# Mutating a nanobody at its interface with ribonuclease VapC

The starting design is a nanobody modelled against a largely helical surface of the bacterial ribonuclease VapC. All structures and outcomes here are computed predictions, untested by experiment.

Target sequence: MNLLDSSGWIEYFANGPNAGHFASVATATATLLVPTIVLHEVYRWAEREGGESAANRIMLAMQEGAVVVLDADLAIAAARLARRHKLPTADSIIYATAQSRGATVWTQDDDFEDLPGVRYFAKSPPGRPKM

Starting design: DVQLVESGGGLVQAGGSLRLSCAASGFTFSKFEMYWGRQAPGKGREWVSGINPFLLKTYYADSVKGRFTISRDNAKNTLYLQMNNLKPEDTALYYCARRDHEVPGSDYWGQGTQVTVSS

This is the structural model for those sequences.
């Protein structure tokens, strides 16, 4: 099971330098978890970048994965992980979701870099598309 | 099978215009980044222009900005390149391509359509 955080989704949809690393996860929808907080964060970015029509297309694409709601148990687990690992609220929900489902977090966010169960990709300089 | 078939090339005088088309089949066109590339005689392949499938943002090589316009029609599974103010240095075989992020260097592309710009 895999979980792409908001930074990974944004890199994929924007076709950034690391989009190739995230595309393998984003397209393998049978093993993809999508926390509702990630839908929220990506929607805001997508609407800002390409308007409501683009945001709606992106939401449809993301929801081909398994959407995971924030329930009470998960919210409490996230609060404990936030304190333990000094994570921002959204990141703690993402990490708790991954832990609860045995999923790997794929990310460009360095808040996750040193955590177990994370595939971290540092941002790369912009490059030309490969021919 | 993935198929990309380019058309619309030809011989044109400098300052002229051409519109290239790429008919796509064998995949869900609306989910894929598409781009145009070109290969001049004796040179390597050069990326020309791309279009994001989700944001619909367009990108251009510096050499063609302001002269070329990429577009797509997802209902017709067709990619376009409008080329204006053509220069002799634009002479090349033009091909459309589908980005494949899973295997680097494994993008799908067509056989291309020749554009020749006379001075």
């Amino acid at each position: 099971m895999n979980l792409l955080d908001s930074s990974g989704w944004i890199e994929y949809f924007a076709n950034g330098p690391n989009a190739g690393h995230f595309a393998s996860v984003a397209t393998a929808t049978a093993t993809l978890l999508v926390p509702t907080i990630v839908l929220h964060e990506v929607y805001r970015w997508a609407e800002r970048e390409g308007g409501e029509s683009a945001a709606n297309r992106i939401m449809l694409a993301m929801q081909e994965g398994a959407v995971v709601v924030l329930d009470a148990d998960l919210a409490i687990a996230a609060a404990r992980l936030a304190r333990r690992h000094k994570l921002p609220t959204a990141d703690s929900i993402i990490y708790a979701t991954a832990q609860s489902r045995g999923a790997t977090v794929w990310t460009q966010d360095d808040d996750f870099e040193d955590l177990p169960g994370v595939r971290y990709f540092a941002k790369s300089p912009p490059g030309r598309p490969k021919m | 099978d993935v198929q990309l078939v380019e058309s619309g090339g030809g011989l044109v005088q400098a300052g002229g215009s051409l519109r290239l088309s790429c008919a796509a089949s064998g995949f869900t066109f609306s989910k894929f980044e598409m781009y145009w590339g070109r290969q001049a005689p004796g040179k390597g392949r050069e990326w020309v222009s791309g279009i994001n499938p989700f944001l619909l943002k367009t990108y251009y090589a510096d050499s063609v900005k302001g002269r070329f316009t990429i577009s797509r029609d997802n209902a017709k599974n067709t990619l376009y390149l409008q080329m204006n103010n053509l220069k002799p240095e634009d002479t090349a075989l033009y091909y459309c391509a589908r980005r494949d992020h899973e295997v680097p260097g494994s993008d799908y592309w067509g056989q291309g359509t020749q554009v020749t710009v006379s001075s």

Numbering is sequential along each chain rather than by an antibody scheme. In the binder's CDR2, Phe54 rests against target Tyr12, Phe13 and Ile58, Asn52 hydrogen-bonds to the Phe13 backbone, and Lys57 forms a salt bridge with target Glu49. Binder Leu55 and Leu56 lie against target Trp45 and Arg57, respectively. In CDR1, Lys31 pairs with target Glu64 and Glu33 bonds to target Asn15, which His101 of CDR3 also reaches. Binder Tyr35 and Trp47 meet the target's terminal Met131.

Each round mutates the best design so far, called the parent, and is compared with it. Mutations are always in the binder.

## Round 1: Lys57 to Leu, His101 to Asn

For Lys57 to Leu with His101 to Asn, the predicted call is far worse. In the parent, Lys57 pairs with target Glu49, while His101 bonds to target Asn15 and covers Ala19, Gly20 and Ala23. The variant cannot be placed reliably, perhaps for want of the charge, the ring or both. The parent stays.

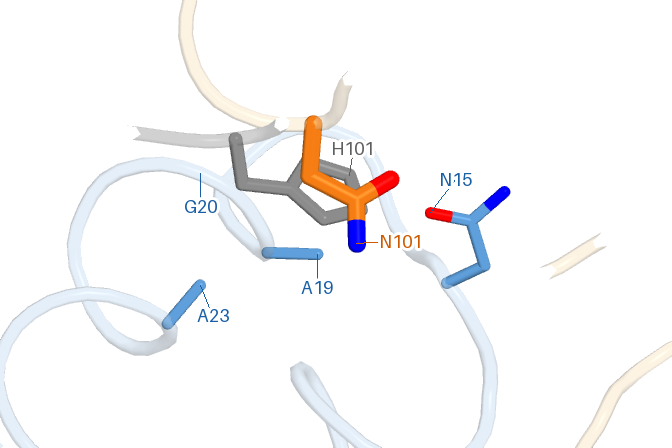
His101 to Asn, with the old side chain gray, the new one orange, and target Asn15, Ala19, Gly20 and Ala23 blue. Throughout, dashed lines are the polar contacts of just the one model drawn; the text follows the consensus of the predictions, so the two can differ.

## Round 2: Phe54 to Trp, Arg99 to Gly

The computed outcome of Phe54 to Trp with Arg99 to Gly is a large gain in binding. Tryptophan keeps the contacts with target Tyr12, Phe13 and Ile58 and the backbone hydrogen bond to Arg57, and now also lies against Arg57 and Ala61. Binder Arg99 only grazes target Pro129, and glycine makes no lasting contact. The larger ring plausibly fills this mostly hydrophobic site better, though removing arginine may also help. Both mutations carry forward.

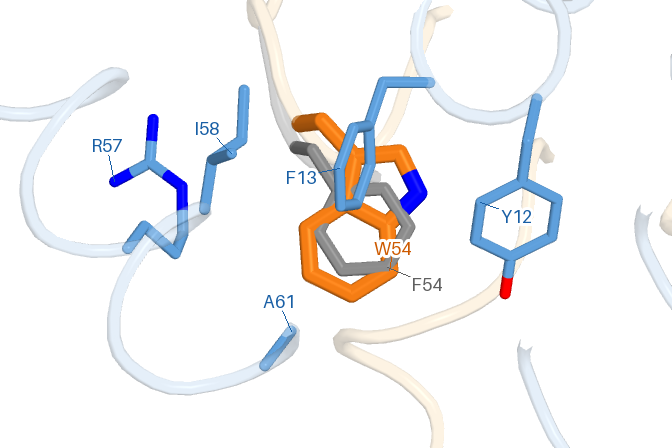
Phe54 to Trp beside target Tyr12, Phe13, Arg57, Ile58 and Ala61.

## Round 3: Trp54 to Phe, His101 to Tyr, Glu102 to Asp

Predicted binding with Trp54 to Phe, His101 to Tyr and Glu102 to Asp worsens. Phenylalanine gives up the packing against target Arg57 and Ala61. Binder positions 101 and 102 lack stable contacts in this parent; now Tyr101 meets target Tyr12 and Ala23, and Asp102 brushes target Gly20. These additions apparently fail to offset the smaller ring, and the parent is kept.

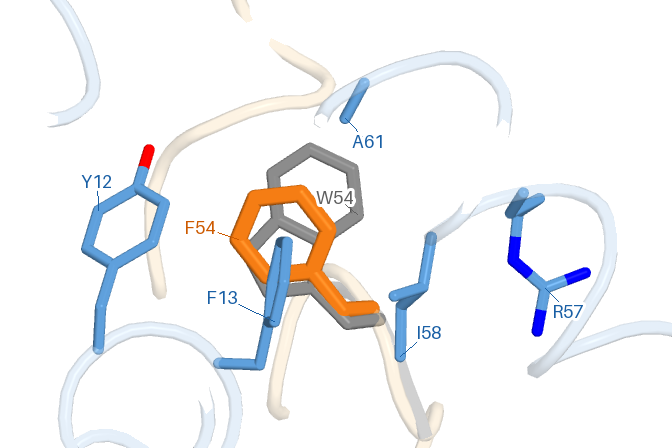
Trp54 to Phe beside target Tyr12, Phe13, Arg57, Ile58 and Ala61.

## Round 4: Glu33 to Ser, Asn52 to Ser, Leu56 to Ala

With Glu33 to Ser, Asn52 to Ser and Leu56 to Ala, the design ends up binding far worse in the model. The original residues respectively bond to target Asn15, bond to the Phe13 backbone and lean on Arg57. The shorter replacements may not reach these partners, although no dependable complex emerges to confirm this. None is retained.

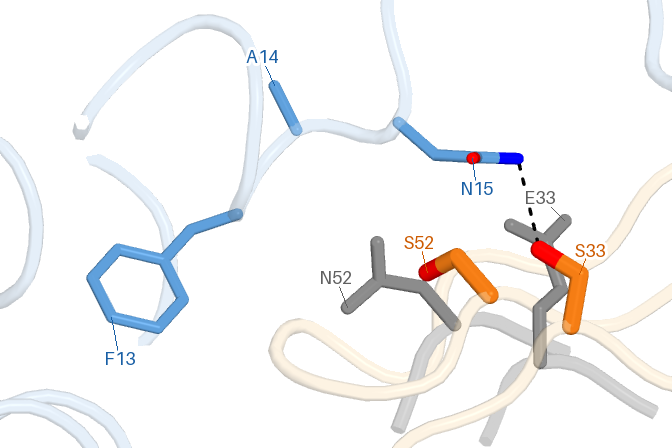
Glu33 to Ser and Asn52 to Ser near target Phe13, Ala14 and Asn15.

## Round 5: Leu55 to Gln, Lys57 to Ile

If the parent takes Leu55 to Gln and Lys57 to Ile, it is expected to bind much less strongly. Leucine sits against target Trp45 and Glu49, and lysine complements the charge of Glu49. The variant's placement is uncertain, but making the first position polar and the second nonpolar probably mismatches both. The parent stands.

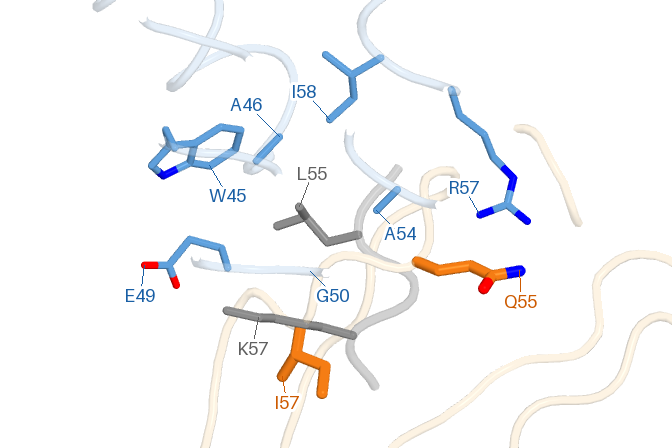
Leu55 to Gln and Lys57 to Ile near target Trp45, Glu49 and Arg57.

## Round 6: Asn52 to Ile, Pro53 to Val, Trp54 to Ile

For Asn52 to Ile, Pro53 to Val and Trp54 to Ile, the computed verdict is far worse, with no well-defined binding mode. Isoleucine side chains can supply neither the hydrogen bond to target Phe13 nor tryptophan's broad face. Proline scarcely meets target Arg57 but may help shape the loop. All three mutations are dropped.

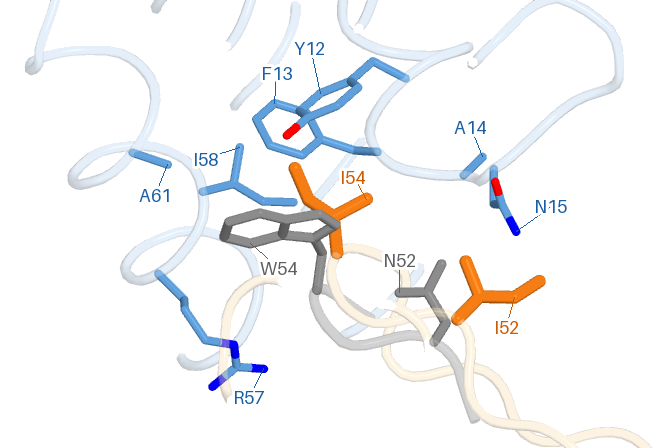
Trp54 to Ile and Asn52 to Ile, overlaid on the parent's pose, near target Tyr12, Phe13, Arg57 and Ile58.

## Round 7: Gly99 to Glu, Asp100 to Asn, Asp107 to Tyr

The predicted outcome of Gly99 to Glu, Asp100 to Asn and Asp107 to Tyr is a gain in binding. Where glycine has no partner, Glu99 hydrogen-bonds to target Asn15, and binder Tyr35 gains a bond to the same residue. Positions 100 and 107 make no persistent contact before or after. An asparagine can both donate and accept hydrogen bonds, so a fuller network around it is a likely explanation, though not an isolated one. All three mutations enter the parent.

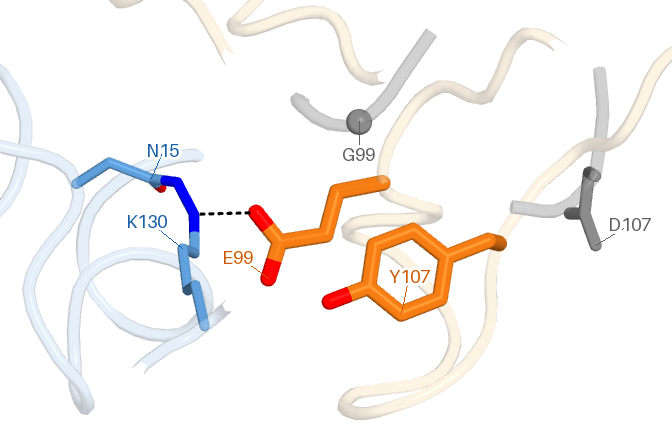
Gly99 to Glu and Asp107 to Tyr with target Asn15 and Lys130.

## Round 8: Trp54 to Ile, His101 to Tyr

Modelled binding with Trp54 to Ile and His101 to Tyr worsens sharply. Isoleucine still touches target Phe13, Arg57 and Ile58 and keeps the backbone bond, but loses Tyr12 and Ala61. Tyr101 retains histidine's contact with target Ala23, adding Gly20 and a bond to Asn15. An underfilled site around binder position 54 therefore seems the likelier cause. The parent is unchanged.

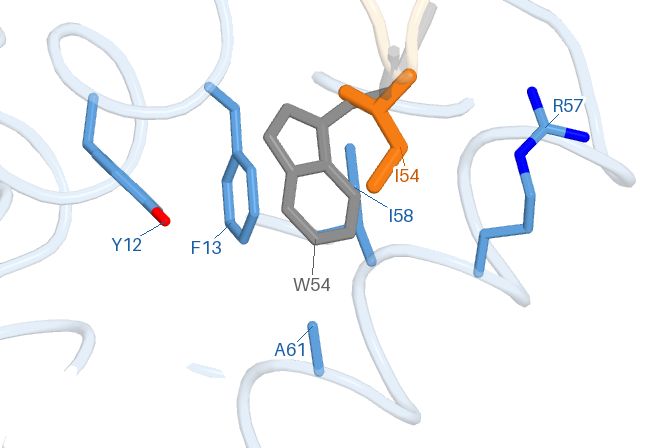
Trp54 to Ile beside target Tyr12, Phe13, Arg57, Ile58 and Ala61.

## Round 9: Gly50 to Tyr, Asn52 to Leu, Lys57 to His

As for Gly50 to Tyr, Asn52 to Leu and Lys57 to His, predicted binding ends up far worse, and no convincing arrangement is found. Leucine cannot reproduce asparagine's bond to target Phe13, and mostly neutral histidine is probably a poor partner for target Glu49. Tyrosine may also crowd the spot where glycine skims target Met131. The parent stays.

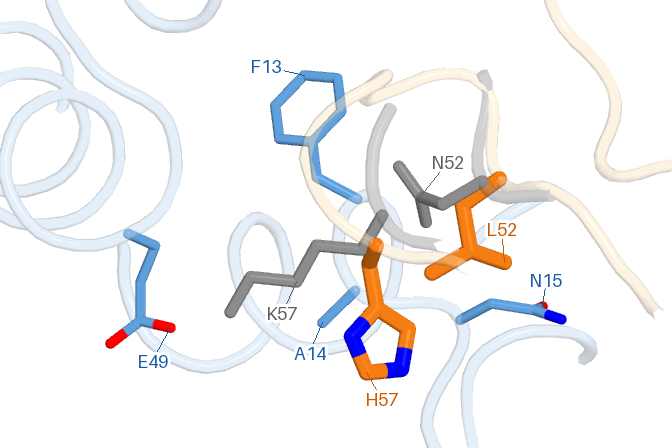
Lys57 to His and Asn52 to Leu, overlaid on the parent's pose, near target Phe13, Asn15 and Glu49.

## Round 10: Asn52 to Arg, Trp54 to Glu, Tyr59 to Phe

Given Asn52 to Arg, Trp54 to Glu and Tyr59 to Phe, the nanobody is expected to bind much less strongly. Its position is unresolved, but glutamate would bring charge into tryptophan's hydrophobic site, and arginine may be too long to bond to the target's Phe13 backbone. The parent's Tyr59 has only glancing contact with target Met131. Nothing carries forward.

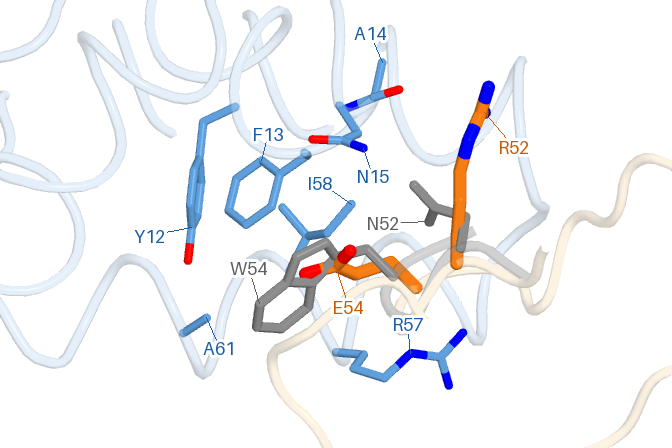
Trp54 to Glu and Asn52 to Arg, overlaid on the parent's pose, near target Tyr12, Phe13, Arg57 and Ile58.

## Round 11: Tyr35 to Phe, Trp54 to Ser, Leu55 to Phe

For Tyr35 to Phe, Trp54 to Ser and Leu55 to Phe, the prediction is far worse, without a trustworthy bound structure. The mutations remove a hydroxyl suited to bonding target Asn15, strip away the tryptophan ring, and add bulk beside target Trp45 and Glu49. Any of these could contribute, and the parent is kept.

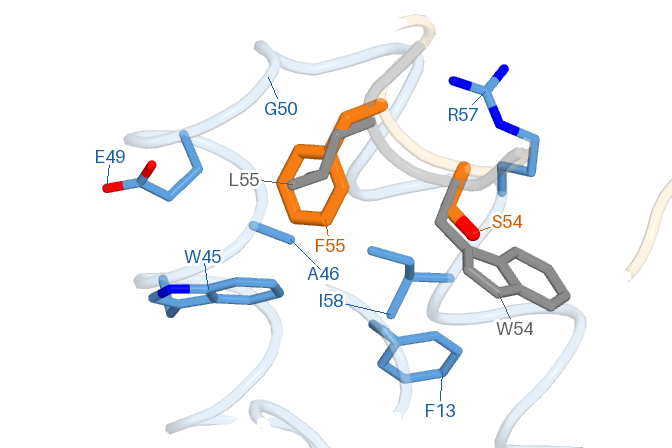
Trp54 to Ser and Leu55 to Phe near target Phe13, Trp45, Glu49 and Ile58.

## Round 12: Lys31 to Thr, Glu33 to His

The modelled outcome of Lys31 to Thr with Glu33 to His is a loss of binding. Threonine forfeits the salt bridge to target Glu64, and histidine touches target Asn15 without glutamate's hydrogen bond. Binder Trp54 also stops packing against target Arg57. A new contact between binder Pro104 and target Gly20 seems too little compensation, and neither mutation is retained.

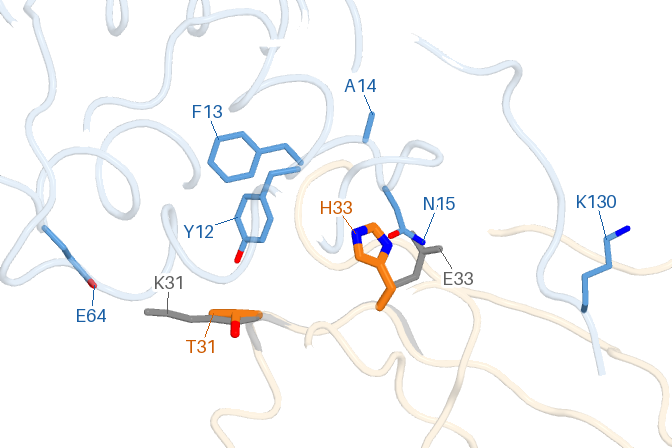
Glu33 to His and Lys31 to Thr near target Phe13, Asn15 and Glu64.

## Round 13: Lys31 to His, Pro53 to Tyr

Computed binding with Lys31 to His and Pro53 to Tyr worsens greatly. His31 trades the bridge to target Glu64 for contacts with Tyr12, Ala23 and Thr27. Tyr53 presses against target Arg57 and takes over the backbone bond previously made by binder Trp54. Binder Leu56 and Lys57 gain contacts, but Glu33 and Tyr35 lose their bonds to target Asn15. This suggests a shifted binder whose new packing costs it polar anchors. The parent stands.

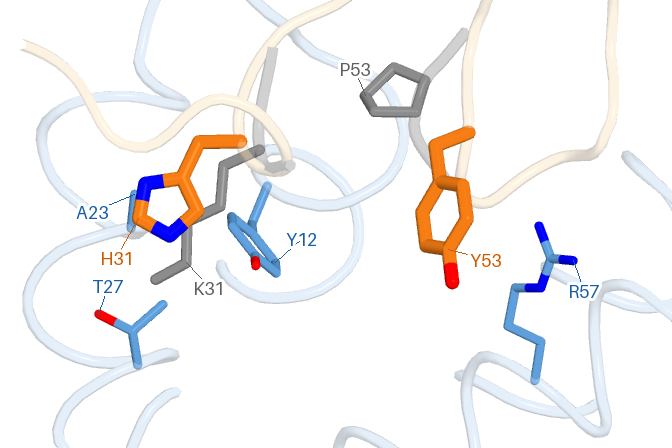
Lys31 to His and Pro53 to Tyr, with the parent overlaid on the new pose, near target Tyr12, Ala23, Thr27 and Arg57.

## Round 14: Trp54 to Phe, Glu99 to Arg

With Trp54 to Phe and Glu99 to Arg, the design ends up binding worse in the prediction. Phenylalanine loses target Arg57 and Ala61, including the backbone bond. Arg99 exchanges glutamate's bond for bonds to the backbone of target Asn15, Gly16 and Pro17. Binder Tyr59 and Tyr107 reach the target's tail, while His101 leaves target Ala23. The new contacts apparently do not repay those lost, and both mutations are dropped.

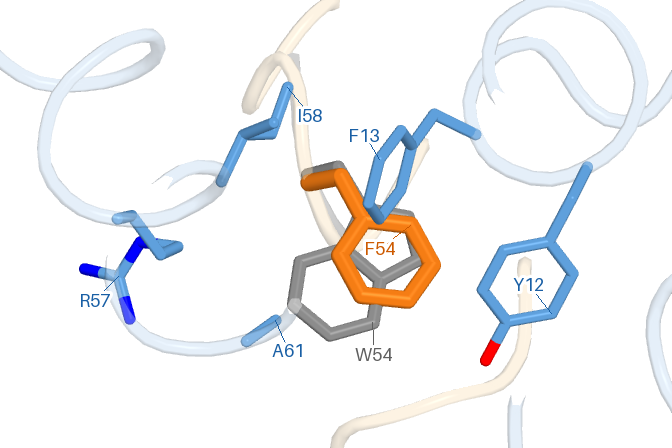
Trp54 to Phe among target Tyr12, Phe13, Arg57, Ile58 and Ala61.

## Round 15: Gly50 to Ser, His101 to Tyr, Glu102 to Asp

If the parent takes Gly50 to Ser, His101 to Tyr and Glu102 to Asp, it is predicted to bind more strongly. Histidine touches only target Ala23, whereas tyrosine also covers Ala19 and Gly20 and bonds to Asn15. These small helical residues plausibly offer a flat seat for the ring. Ser50 and Asp102 hold no stable contacts, and binder Arg45 gains one with target Met131.

All three mutations carry forward. Tyr101 also appears in rounds 3 and 8, which suggests that those losses stem from removing Trp54.

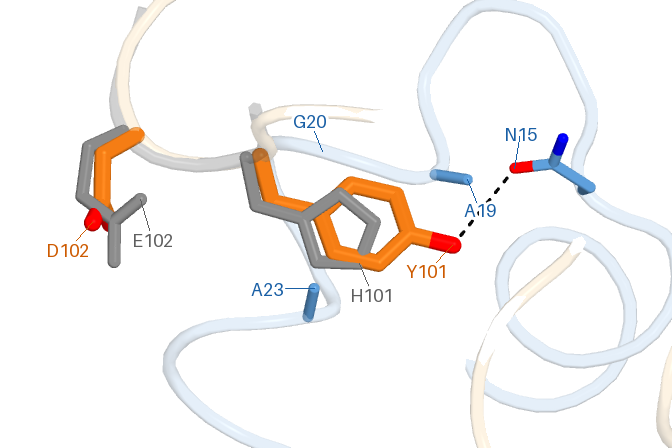
His101 to Tyr and Glu102 to Asp near target Asn15, Ala19, Gly20 and Ala23.

## Round 16: Tyr35 to Ala, Leu55 to Phe, Glu99 to Ala

For Tyr35 to Ala, Leu55 to Phe and Glu99 to Ala, the predicted call is far worse. Phe55 extends leucine's contacts with target Trp45 and Glu49 to Ala46, Gly50, Ala54 and Ile58. However, both alanines give up hydrogen bonds to target Asn15, and binder Trp54 no longer packs against target Arg57. The weakened polar network probably matters, though phenylalanine may itself disturb its neighbour. The parent is kept.

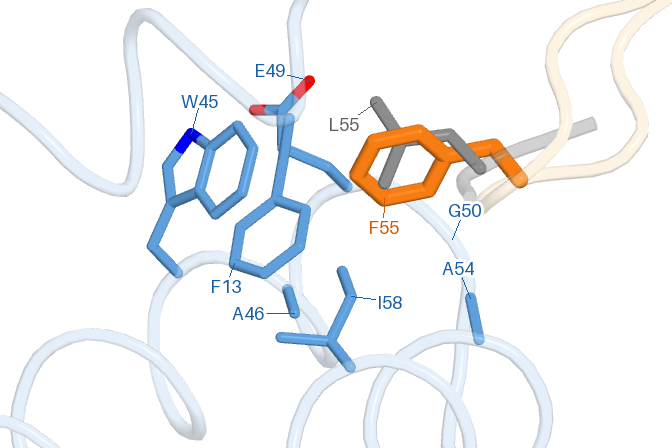
Leu55 to Phe near target Trp45, Ala46, Glu49, Gly50, Ala54 and Ile58.

## The accumulated mutations

The best design comes from round 15, with a confidently modelled interface and far better predicted binding than the start. It carries Gly50 to Ser, Phe54 to Trp, Arg99 to Glu, Asp100 to Asn, His101 to Tyr, Glu102 to Asp and Asp107 to Tyr.

Final design: DVQLVESGGGLVQAGGSLRLSCAASGFTFSKFEMYWGRQAPGKGREWVSSINPWLLKTYYADSVKGRFTISRDNAKNTLYLQMNNLKPEDTALYYCARENYDVPGSYYWGQGTQVTVSS

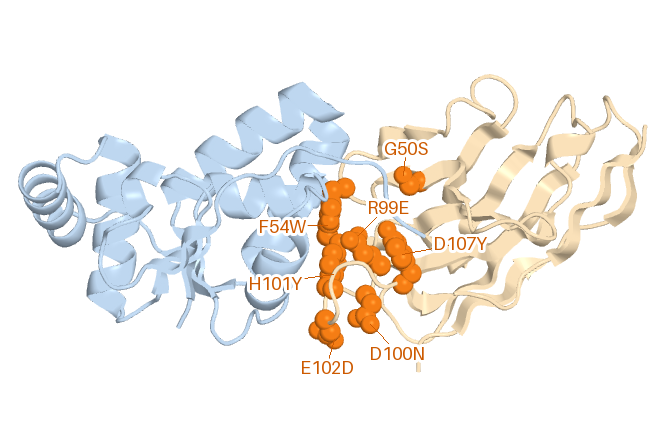
The final complex, with the target pale blue, the binder pale orange and side chains that differ from the start as orange spheres.

Because every round combines mutations, preferences at single positions remain inferences. The predictions most consistently favor tryptophan at binder position 54, spanning target Tyr12, Phe13, Arg57, Ile58 and Ala61. They also favor surrounding target Asn15 with hydrogen-bonding partners: binder Glu33, Tyr35, Glu99 and Tyr101, the last laying its ring along the adjacent helix. Around these, they favor Asn52 for the target's Phe13 backbone, leucine at 55 against target Trp45, and lysines at 31 and 57 opposite target Glu64 and Glu49.

The changes to avoid, by these predictions, are shrinking Trp54, replacing Asn52, removing either lysine's charge, and trading hydrogen bonds to target Asn15 for broader packing elsewhere.